A phenylalanine on the helical surface of an HPt domain-containing protein from Flavobacteriaceae marked the site targeted here. Leucine, isoleucine and valine side chains extended it into a hydrophobic patch, bordered by acidic residues.

Target sequence: MGVYSIQKIDELSGGDADFALSIIQVFLEETPQDMYSLEQAIAAENHTLIYQAAHKIKPNVDLLGMVRTHQLILGIEQQGRSNGDLQQIRSDFAESKELLAKAMEQIKVDYKLD

Starting design, a 90-residue minibinder: PSERERERARERAERIAFLLVYLFKNNKRMAEKVAKKLLKRLKEEGYGKLVIEIVEKFLELVEAYPEIDDDDDDEAEELLEELEEFLEEQ

The predicted pose of the binder on its target:
């Protein structure tokens, strides 16, 4: 299992490179801000904001085949909705942040982007 | 353009419409930004008019839908139907 995969995008698009690249560019542009918002929501210990921020990230990491990251974000989202354990949320966020950073760096290398 | 080229262009437009609606169901903002990036790339590469038009039509239609809605599956189905009707008219 790689750090990310465009397999889902390819299966849905029939291998459309223009579509895949467009998704990748938007992902790279938007994800740092989305992760920052989640980080701030967690620091504020605000479960509603945690839910909302995780909900926004969830479909994007799923689409790029980031299986473990998606599982962690989904768990954070669910705990935000249910006023769940902040210690678990912090632990899952820390792991997801590291995995996401590795995936984004690999994507930049693979597509020769900044 | 040959019949084969027209068929491939139509097939691509249909797939793109489906994918943009798929993104819309999950994140309208993401779908809009992807559509704008895609449109720019398609125009720069000189791809066929039909594919460009479906992306432009998608952007026109999404202005009518809220970003968050508990019934977004219904809105996504309506959006896809309108895009498919647009393609039939081309």
């Amino acid at each position: 299992m790689g750090v990310y995969s465009i397999q889902k995008i390819d299966e849905l698009s029939g291998g459309d490179a223009d579509f895949a690249l467009s998704i990748i560019q938007v992902f790279l542009e938007e994800t740092p801000q989305d992760m920052y918002s989640l980080e701030q929501a967690i620091a504020a210990e605000n479960h509603t904001l945690i839910y909302q921020a995780a909900h926004k990230i969830k479909p994007n990491v799923d689409l790029l085949g980031m299986v473990r990251t998606h599982q962690l974000i989904l768990g954070i989202e669910q705990q935000g909705r249910s006023n769940g354990d902040l210690q678990q949320i912090r632990s899952d966020f820390a792991e997801s942040k590291e995995l996401l950073a590795k995936a984004m760096e690999q994507i930049k290398v693979d597509y020769k982007l900044d | 353009p040959s019949e084969r080229e027209r068929e491939r262009a139509r097939e691509r437009a249909e797939r793109i419409a489906f994918l943009l609606v798929y993104l819309f169901k999950n994140n309208k903002r993401m779908a809009e930004k992807v559509a704008k990036k895609l449109l720019k790339r398609l125009k720069e590469e000189g791809y066929g008019k039909l594919v460009i038009e479906i992306v432009e039509k998608f952007l026109e239609l999404v202005e009518a839908y809220p970003e968050i809605d508990d019934d977004d599956d219904d809105e996504a189905e309506e959006l896809l139907e309108e895009l498919e009707e647009f393609l039939e008219e081309q």

All structures and outcomes described here were computed, so they remain plausible predictions that no experiment has checked.

The binder presented its first two helices to the site. Its Leu19, Leu20, Val34 and Leu38 gathered around target Phe19, while its Arg12, Arg29, Lys33, Lys37 and Arg41 formed salt bridges with the acidic border. Each trial altered the working design, meaning the best one found up to that point.

## Trial 1: Leu38→Ile

The binder mutation Leu38→Ile was predicted to weaken binding. From the second helix, leucine had rested against target Asp18 and Phe19, with a backbone hydrogen bond to target Ser22. Isoleucine still touched Phe19 and Ser22 but lost Asp18 and the hydrogen bond, and binder Val34 lost contacts too. Branching closer to the backbone may have spoiled the fit, and leucine stayed.

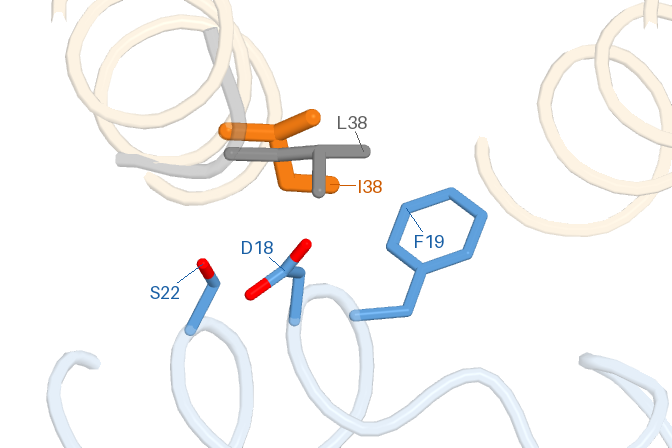
Leu38→Ile, with the old side chain in gray, the new one in orange and target Asp18, Phe19 and Ser22 in blue. Dashes in these pictures mark polar contacts in a single prediction; a bond that most other predictions lack is treated as absent in the text.

## Trial 2: Asn26→Gln/Arg29→Asp

Together, Asn26→Gln/Arg29→Asp were predicted to strengthen binding. Glutamine kept asparagine's contact with target Pro59. The charge reversal at binder position 29 exchanged salt bridges to target Glu30 and Asp34 for one to target Lys56, although it left the aspartate near the similarly charged Glu30. Neither mutation could be credited alone, and both entered the working design.

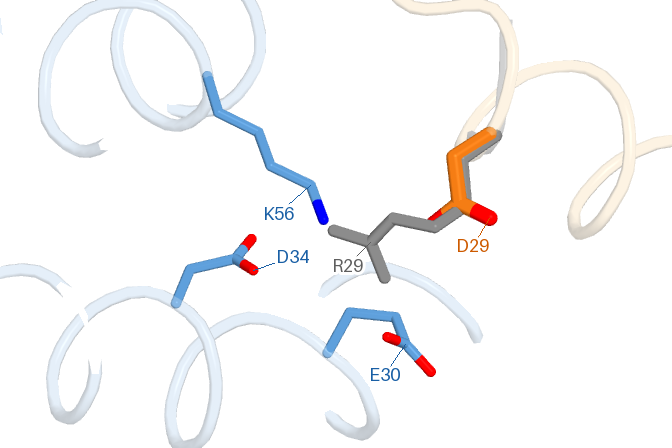
Arg29→Asp beside target Glu30, Asp34 and Lys56.

## Trial 3: Lys37→Pro/Leu38→Met

The pair Lys37→Pro/Leu38→Met was predicted to be strongly deleterious and was discarded. Binder Lys37 had lain along target Ser22, Gln25 and Val26 and paired with target Glu29, while binder Leu38 had covered target Asp18 and Phe19. The variant could not be placed reliably on the target. Proline, which lacks the backbone hydrogen that helices use, plausibly disrupted the second helix, though methionine may have contributed.

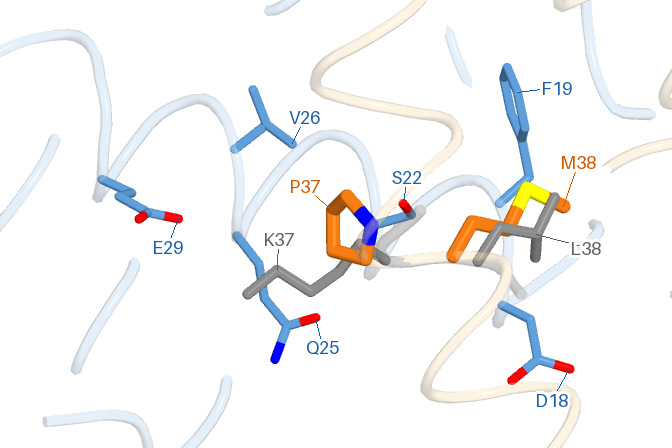
Lys37→Pro/Leu38→Met with target Asp18, Phe19, Ser22, Gln25, Val26 and Glu29.

## Trial 4: Arg15→Pro

In the first helix, Arg15→Pro was predicted to weaken binding greatly. Arginine had leaned on target Ser13, whereas proline found no lasting partner. The salt bridge from binder Arg12 to target Asp18 and the contact from binder Leu23 to target Phe19 also disappeared, suggesting a disturbance that spread along the helix. Arginine was retained.

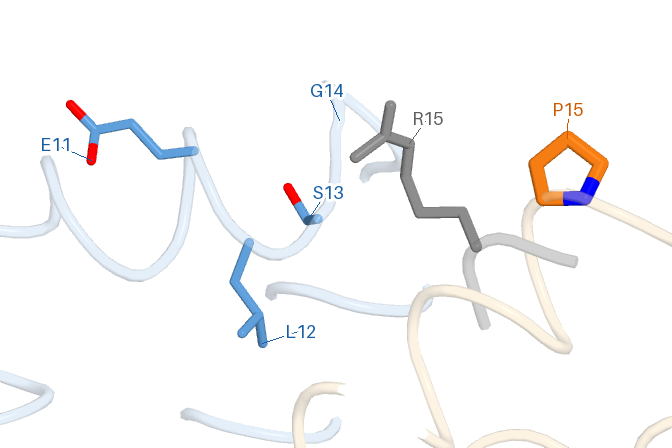
Arg15→Pro near target Glu11, Leu12, Ser13 and Gly14.

## Trial 5: Leu19→Ile/Gln26→Met

Combining Leu19→Ile/Gln26→Met was predicted to be highly deleterious, and neither was kept. Isoleucine met target Leu12, Ser13 and Phe19 just as leucine had, and methionine took glutamine's place against target Pro59. These unchanged contacts did not explain the loss or reveal which mutation caused it.

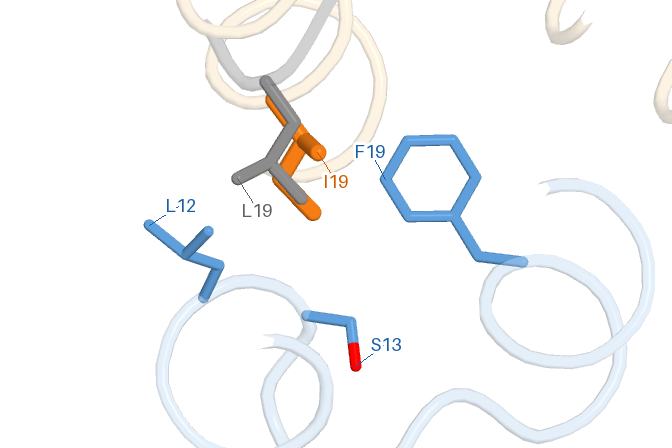
Leu19→Ile facing target Leu12, Ser13 and Phe19.

## Trial 6: Leu19→Gly

Removing a side chain with Leu19→Gly was predicted to be neutral, so the working design stood. Glycine only grazed target Leu12 and Phe19 and no longer reached Ser13. Meanwhile, binder Leu23 gained contact with target Leu12, and binder Val34 with target Phe19. These residues may have made up for the missing leucine.

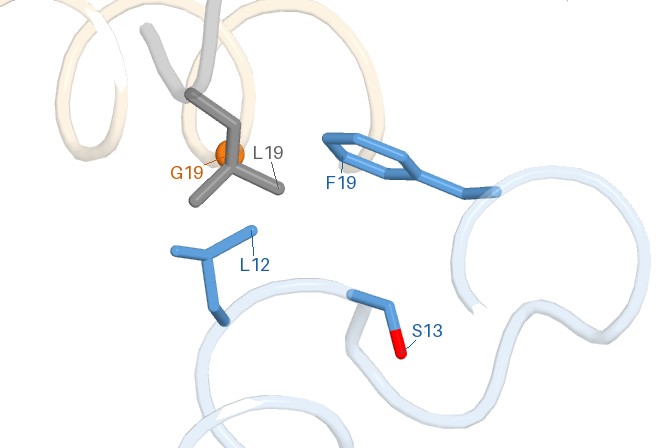
Leu19→Gly with target Leu12, Ser13 and Phe19.

## Trial 7: Arg12→Gly/Leu20→Pro

With Arg12→Gly/Leu20→Pro, binding was predicted to weaken sharply. Glycine gave up arginine's salt bridges to target Asp16 and Asp18, and proline retained little of leucine's contact with target Phe19. Binder Leu19 and Tyr22 also came away from target Leu12, although new contacts formed elsewhere. Lost charge pairing, poorer packing or two helix-destabilizing residues could each have been responsible. The pair was dropped.

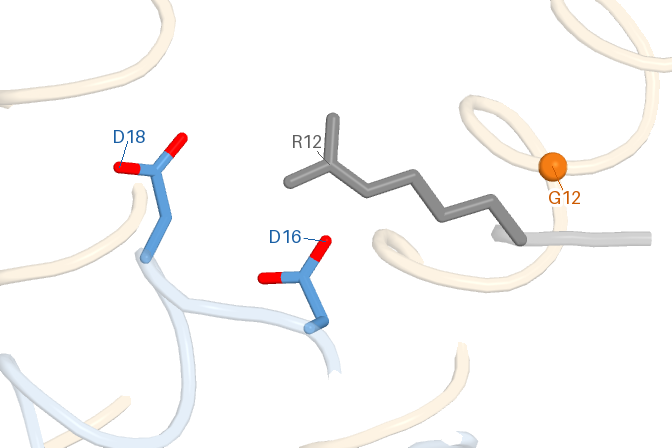
Arg12→Gly opposite target Asp16 and Asp18.

## Trial 8: Asp29→Asn

Asp29→Asn was predicted to leave binding about the same, and aspartate remained. The uncharged amide sat at the edge of contact with target Glu30 and Lys56, removing both the repulsion from the first and the salt bridge to the second. Those effects may have cancelled, or both may have been small. Either way, a negative charge here appeared dispensable.

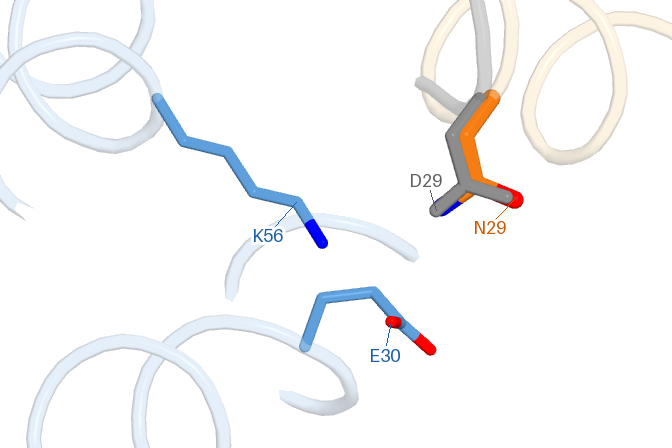
Asp29→Asn near target Glu30 and Lys56.

## Trial 9: Leu23→Ala/Gln26→Met

The double mutation Leu23→Ala/Gln26→Met was predicted to be strongly deleterious and was set aside. Alanine lost leucine's contact with target Phe19, while methionine stayed against target Pro59. Binder Met30 also traded target Val26 for Asn60. Uncovering the phenylalanine was a plausible cause, but Gln26→Met had also featured in the large loss of trial 5, so alanine could not be singled out.

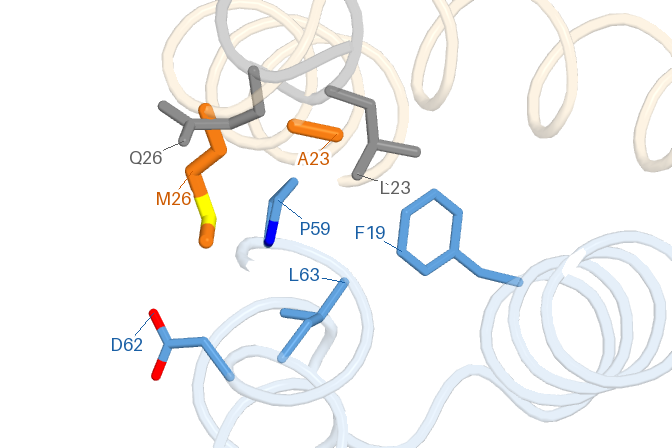
Leu23→Ala/Gln26→Met with target Phe19, Pro59, Asp62 and Leu63.

## Trial 10: Val34→Met

In the second helix, Val34→Met was predicted to weaken binding severely. Valine had nestled against target Ile23 and Val26. Methionine instead reached target Val26, Phe27 and Glu30, and the whole binder shifted. Binder Leu19 lost target Ser13 and Phe19, and binder Arg12 lost its bridge to target Asp18. The longer side chain probably did not fit valine's space, and the working design kept valine.

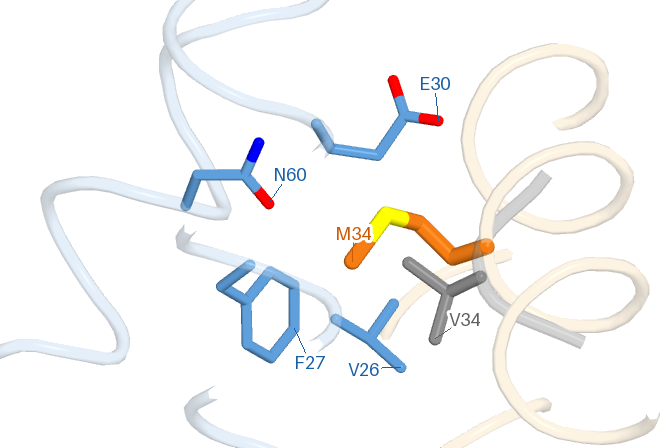
Val34→Met, with the old binder laid onto the new pose, beside target Val26, Phe27, Glu30 and Asn60.

## Trial 11: Arg15→Glu

The charge reversal Arg15→Glu was predicted to be highly deleterious and was not adopted. Arginine's contact with target Ser13 vanished, and the new carboxylate lay close to target Asp16. Because glutamate generally sits well in helices, repulsion from the acidic border seemed a likelier cause than damage to the fold.

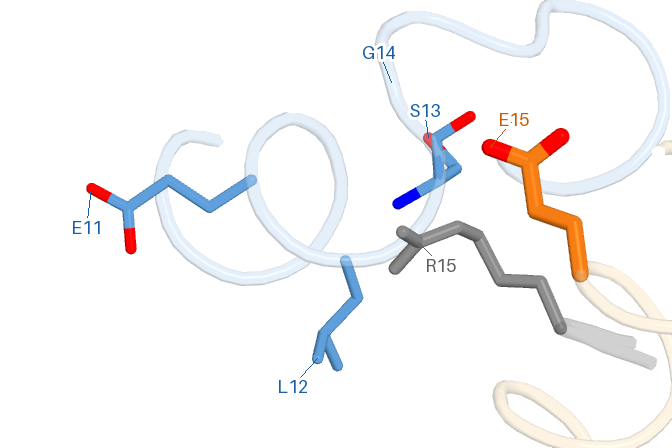
Arg15→Glu alongside target Glu11, Leu12, Ser13 and Gly14.

## Trial 12: Leu19→Gln

Leu19→Gln was predicted to weaken binding and went no further. Glutamine preserved the contacts with target Leu12, Ser13 and Phe19 and even added a hydrogen bond to the backbone of Ser13. Burying an amide beside hydrophobic residues strips away its water, a cost that the new bond may not have repaid.

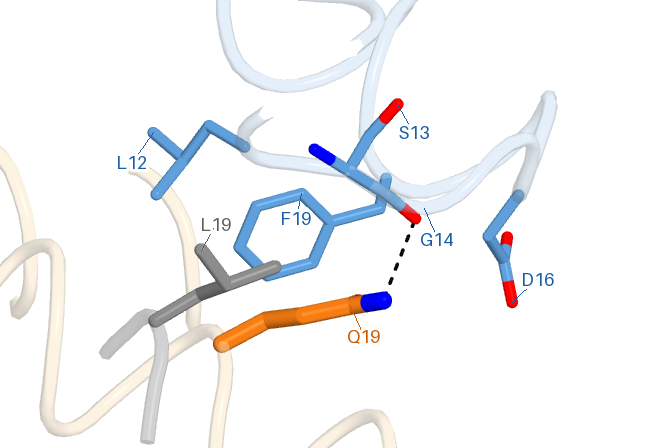
Leu19→Gln among target Leu12, Ser13, Gly14, Asp16 and Phe19.

## Trial 13: Leu19→Phe

Introducing a ring through Leu19→Phe was predicted to be neutral. Phenylalanine kept leucine's partners and extended to target Ile9, Ile23 and Leu63. The broader contact brought no clear gain, perhaps because accommodating the ring offset the extra burial. The working design was unchanged.

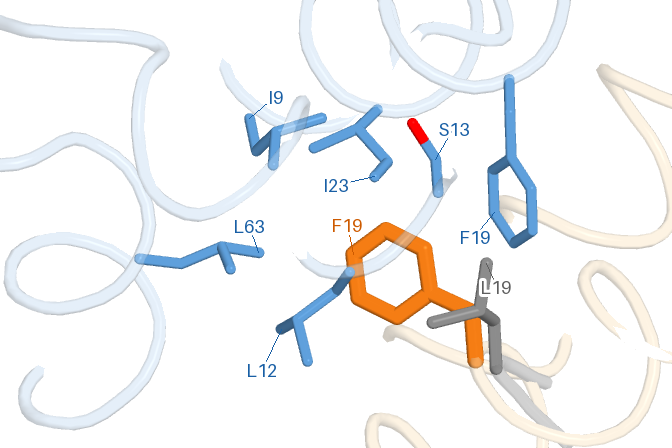
Leu19→Phe with target Ile9, Leu12, Ser13, Phe19, Ile23 and Leu63.

## Trial 14: Arg15→Ile/Lys37→His

Together, Arg15→Ile/Lys37→His were predicted to be deleterious, and neither was carried forward. Isoleucine still touched target Ser13. Histidine kept target Ser22 and Val26 but lost lysine's contact with Gln25 and its salt bridge to Glu29. That bridge may have mattered, although both mutations removed positive charge facing an acidic surface.

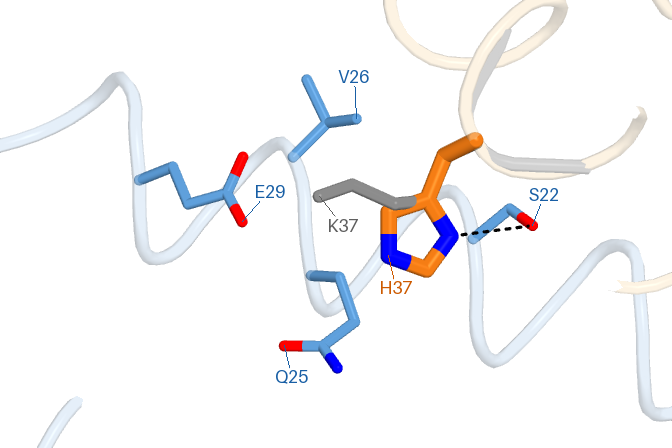
Lys37→His beside target Ser22, Gln25, Val26 and Glu29.

## Trial 15: Leu19→Ala

Leu19→Ala was predicted to be beneficial and joined the working design. Alanine let go of target Ser13 but still met target Leu12 and Phe19. Binder Phe18 now reached target Leu12, and binder Val34 reached target Phe19. A methyl group may have let its neighbors settle onto the patch while supplying the contact and helix stability that glycine offered poorly.

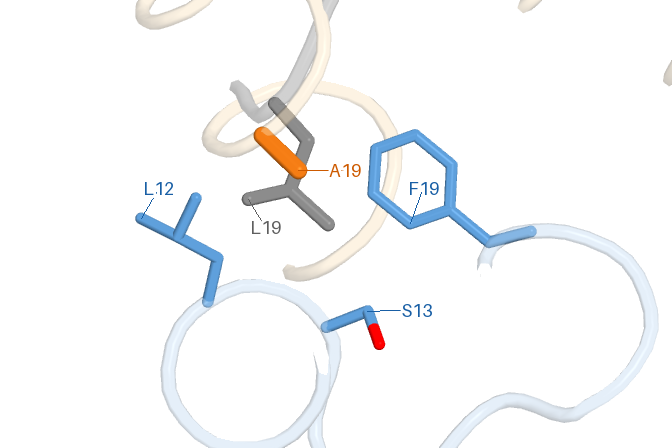
Leu19→Ala facing target Leu12, Ser13 and Phe19.

## Trial 16: Met30→Phe

Met30→Phe was predicted to make little difference to binding, so methionine stayed. Both side chains lay against target Val26, and the ring also reached target Asn60. Touching that polar residue apparently added little.

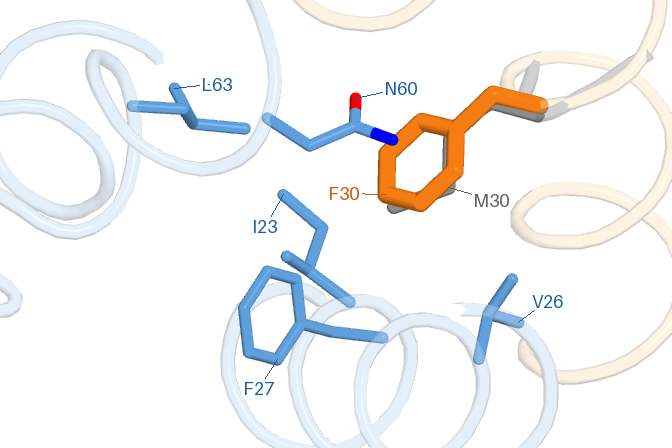
Met30→Phe near target Ile23, Val26, Phe27, Asn60 and Leu63.

## The resulting design

The best design overall came from trial 15 and carried Leu19→Ala/Asn26→Gln/Arg29→Asp. It was predicted to bind far more strongly than the starting design, and its interface was modelled with confidence.

Final sequence: PSERERERARERAERIAFALVYLFKQNKDMAEKVAKKLLKRLKEEGYGKLVIEIVEKFLELVEAYPEIDDDDDDEAEELLEELEEFLEEQ

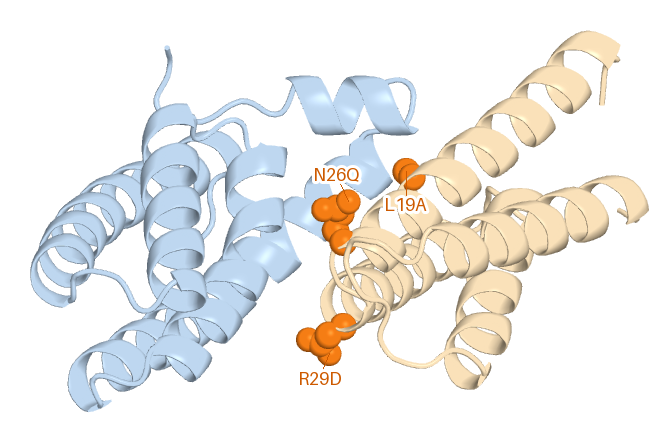
The final complex, with the target in pale blue, the binder in pale orange and side chains that differ from the start as orange spheres.

## What this target wanted

The predictions favored hydrophobic cover over target Phe19 and nearby Leu12, Ile23 and Val26. Binder Ile16, Ala19, Leu20, Leu23, Val34 and Leu38 surrounded the phenylalanine, while binder Phe18, Tyr22 and Met30 covered the flanks. Fit appeared to matter more than bulk. Alanine did best at binder position 19, where glycine and phenylalanine merely matched leucine. Valine was preferred to methionine at 34, and leucine to isoleucine at 38.

Around that core, the predictions favored long, positively charged side chains. Binder Arg12, Lys33, Lys37 and Arg41 paired with the border formed by target Asp16, Asp18, Glu29 and Glu30, though none was mutated alone, and binder Arg15 outperformed both of its single replacements. Binder Gln26 and Asp29 were favored as a pair, with asparagine serving about as well at 29.

On the binder, the predictions argued against proline in either interface helix, a negative charge at 15, a polar amide at 19 and a long side chain at 34. Methionine at 26 was also suspect, although it was only ever tried alongside another mutation.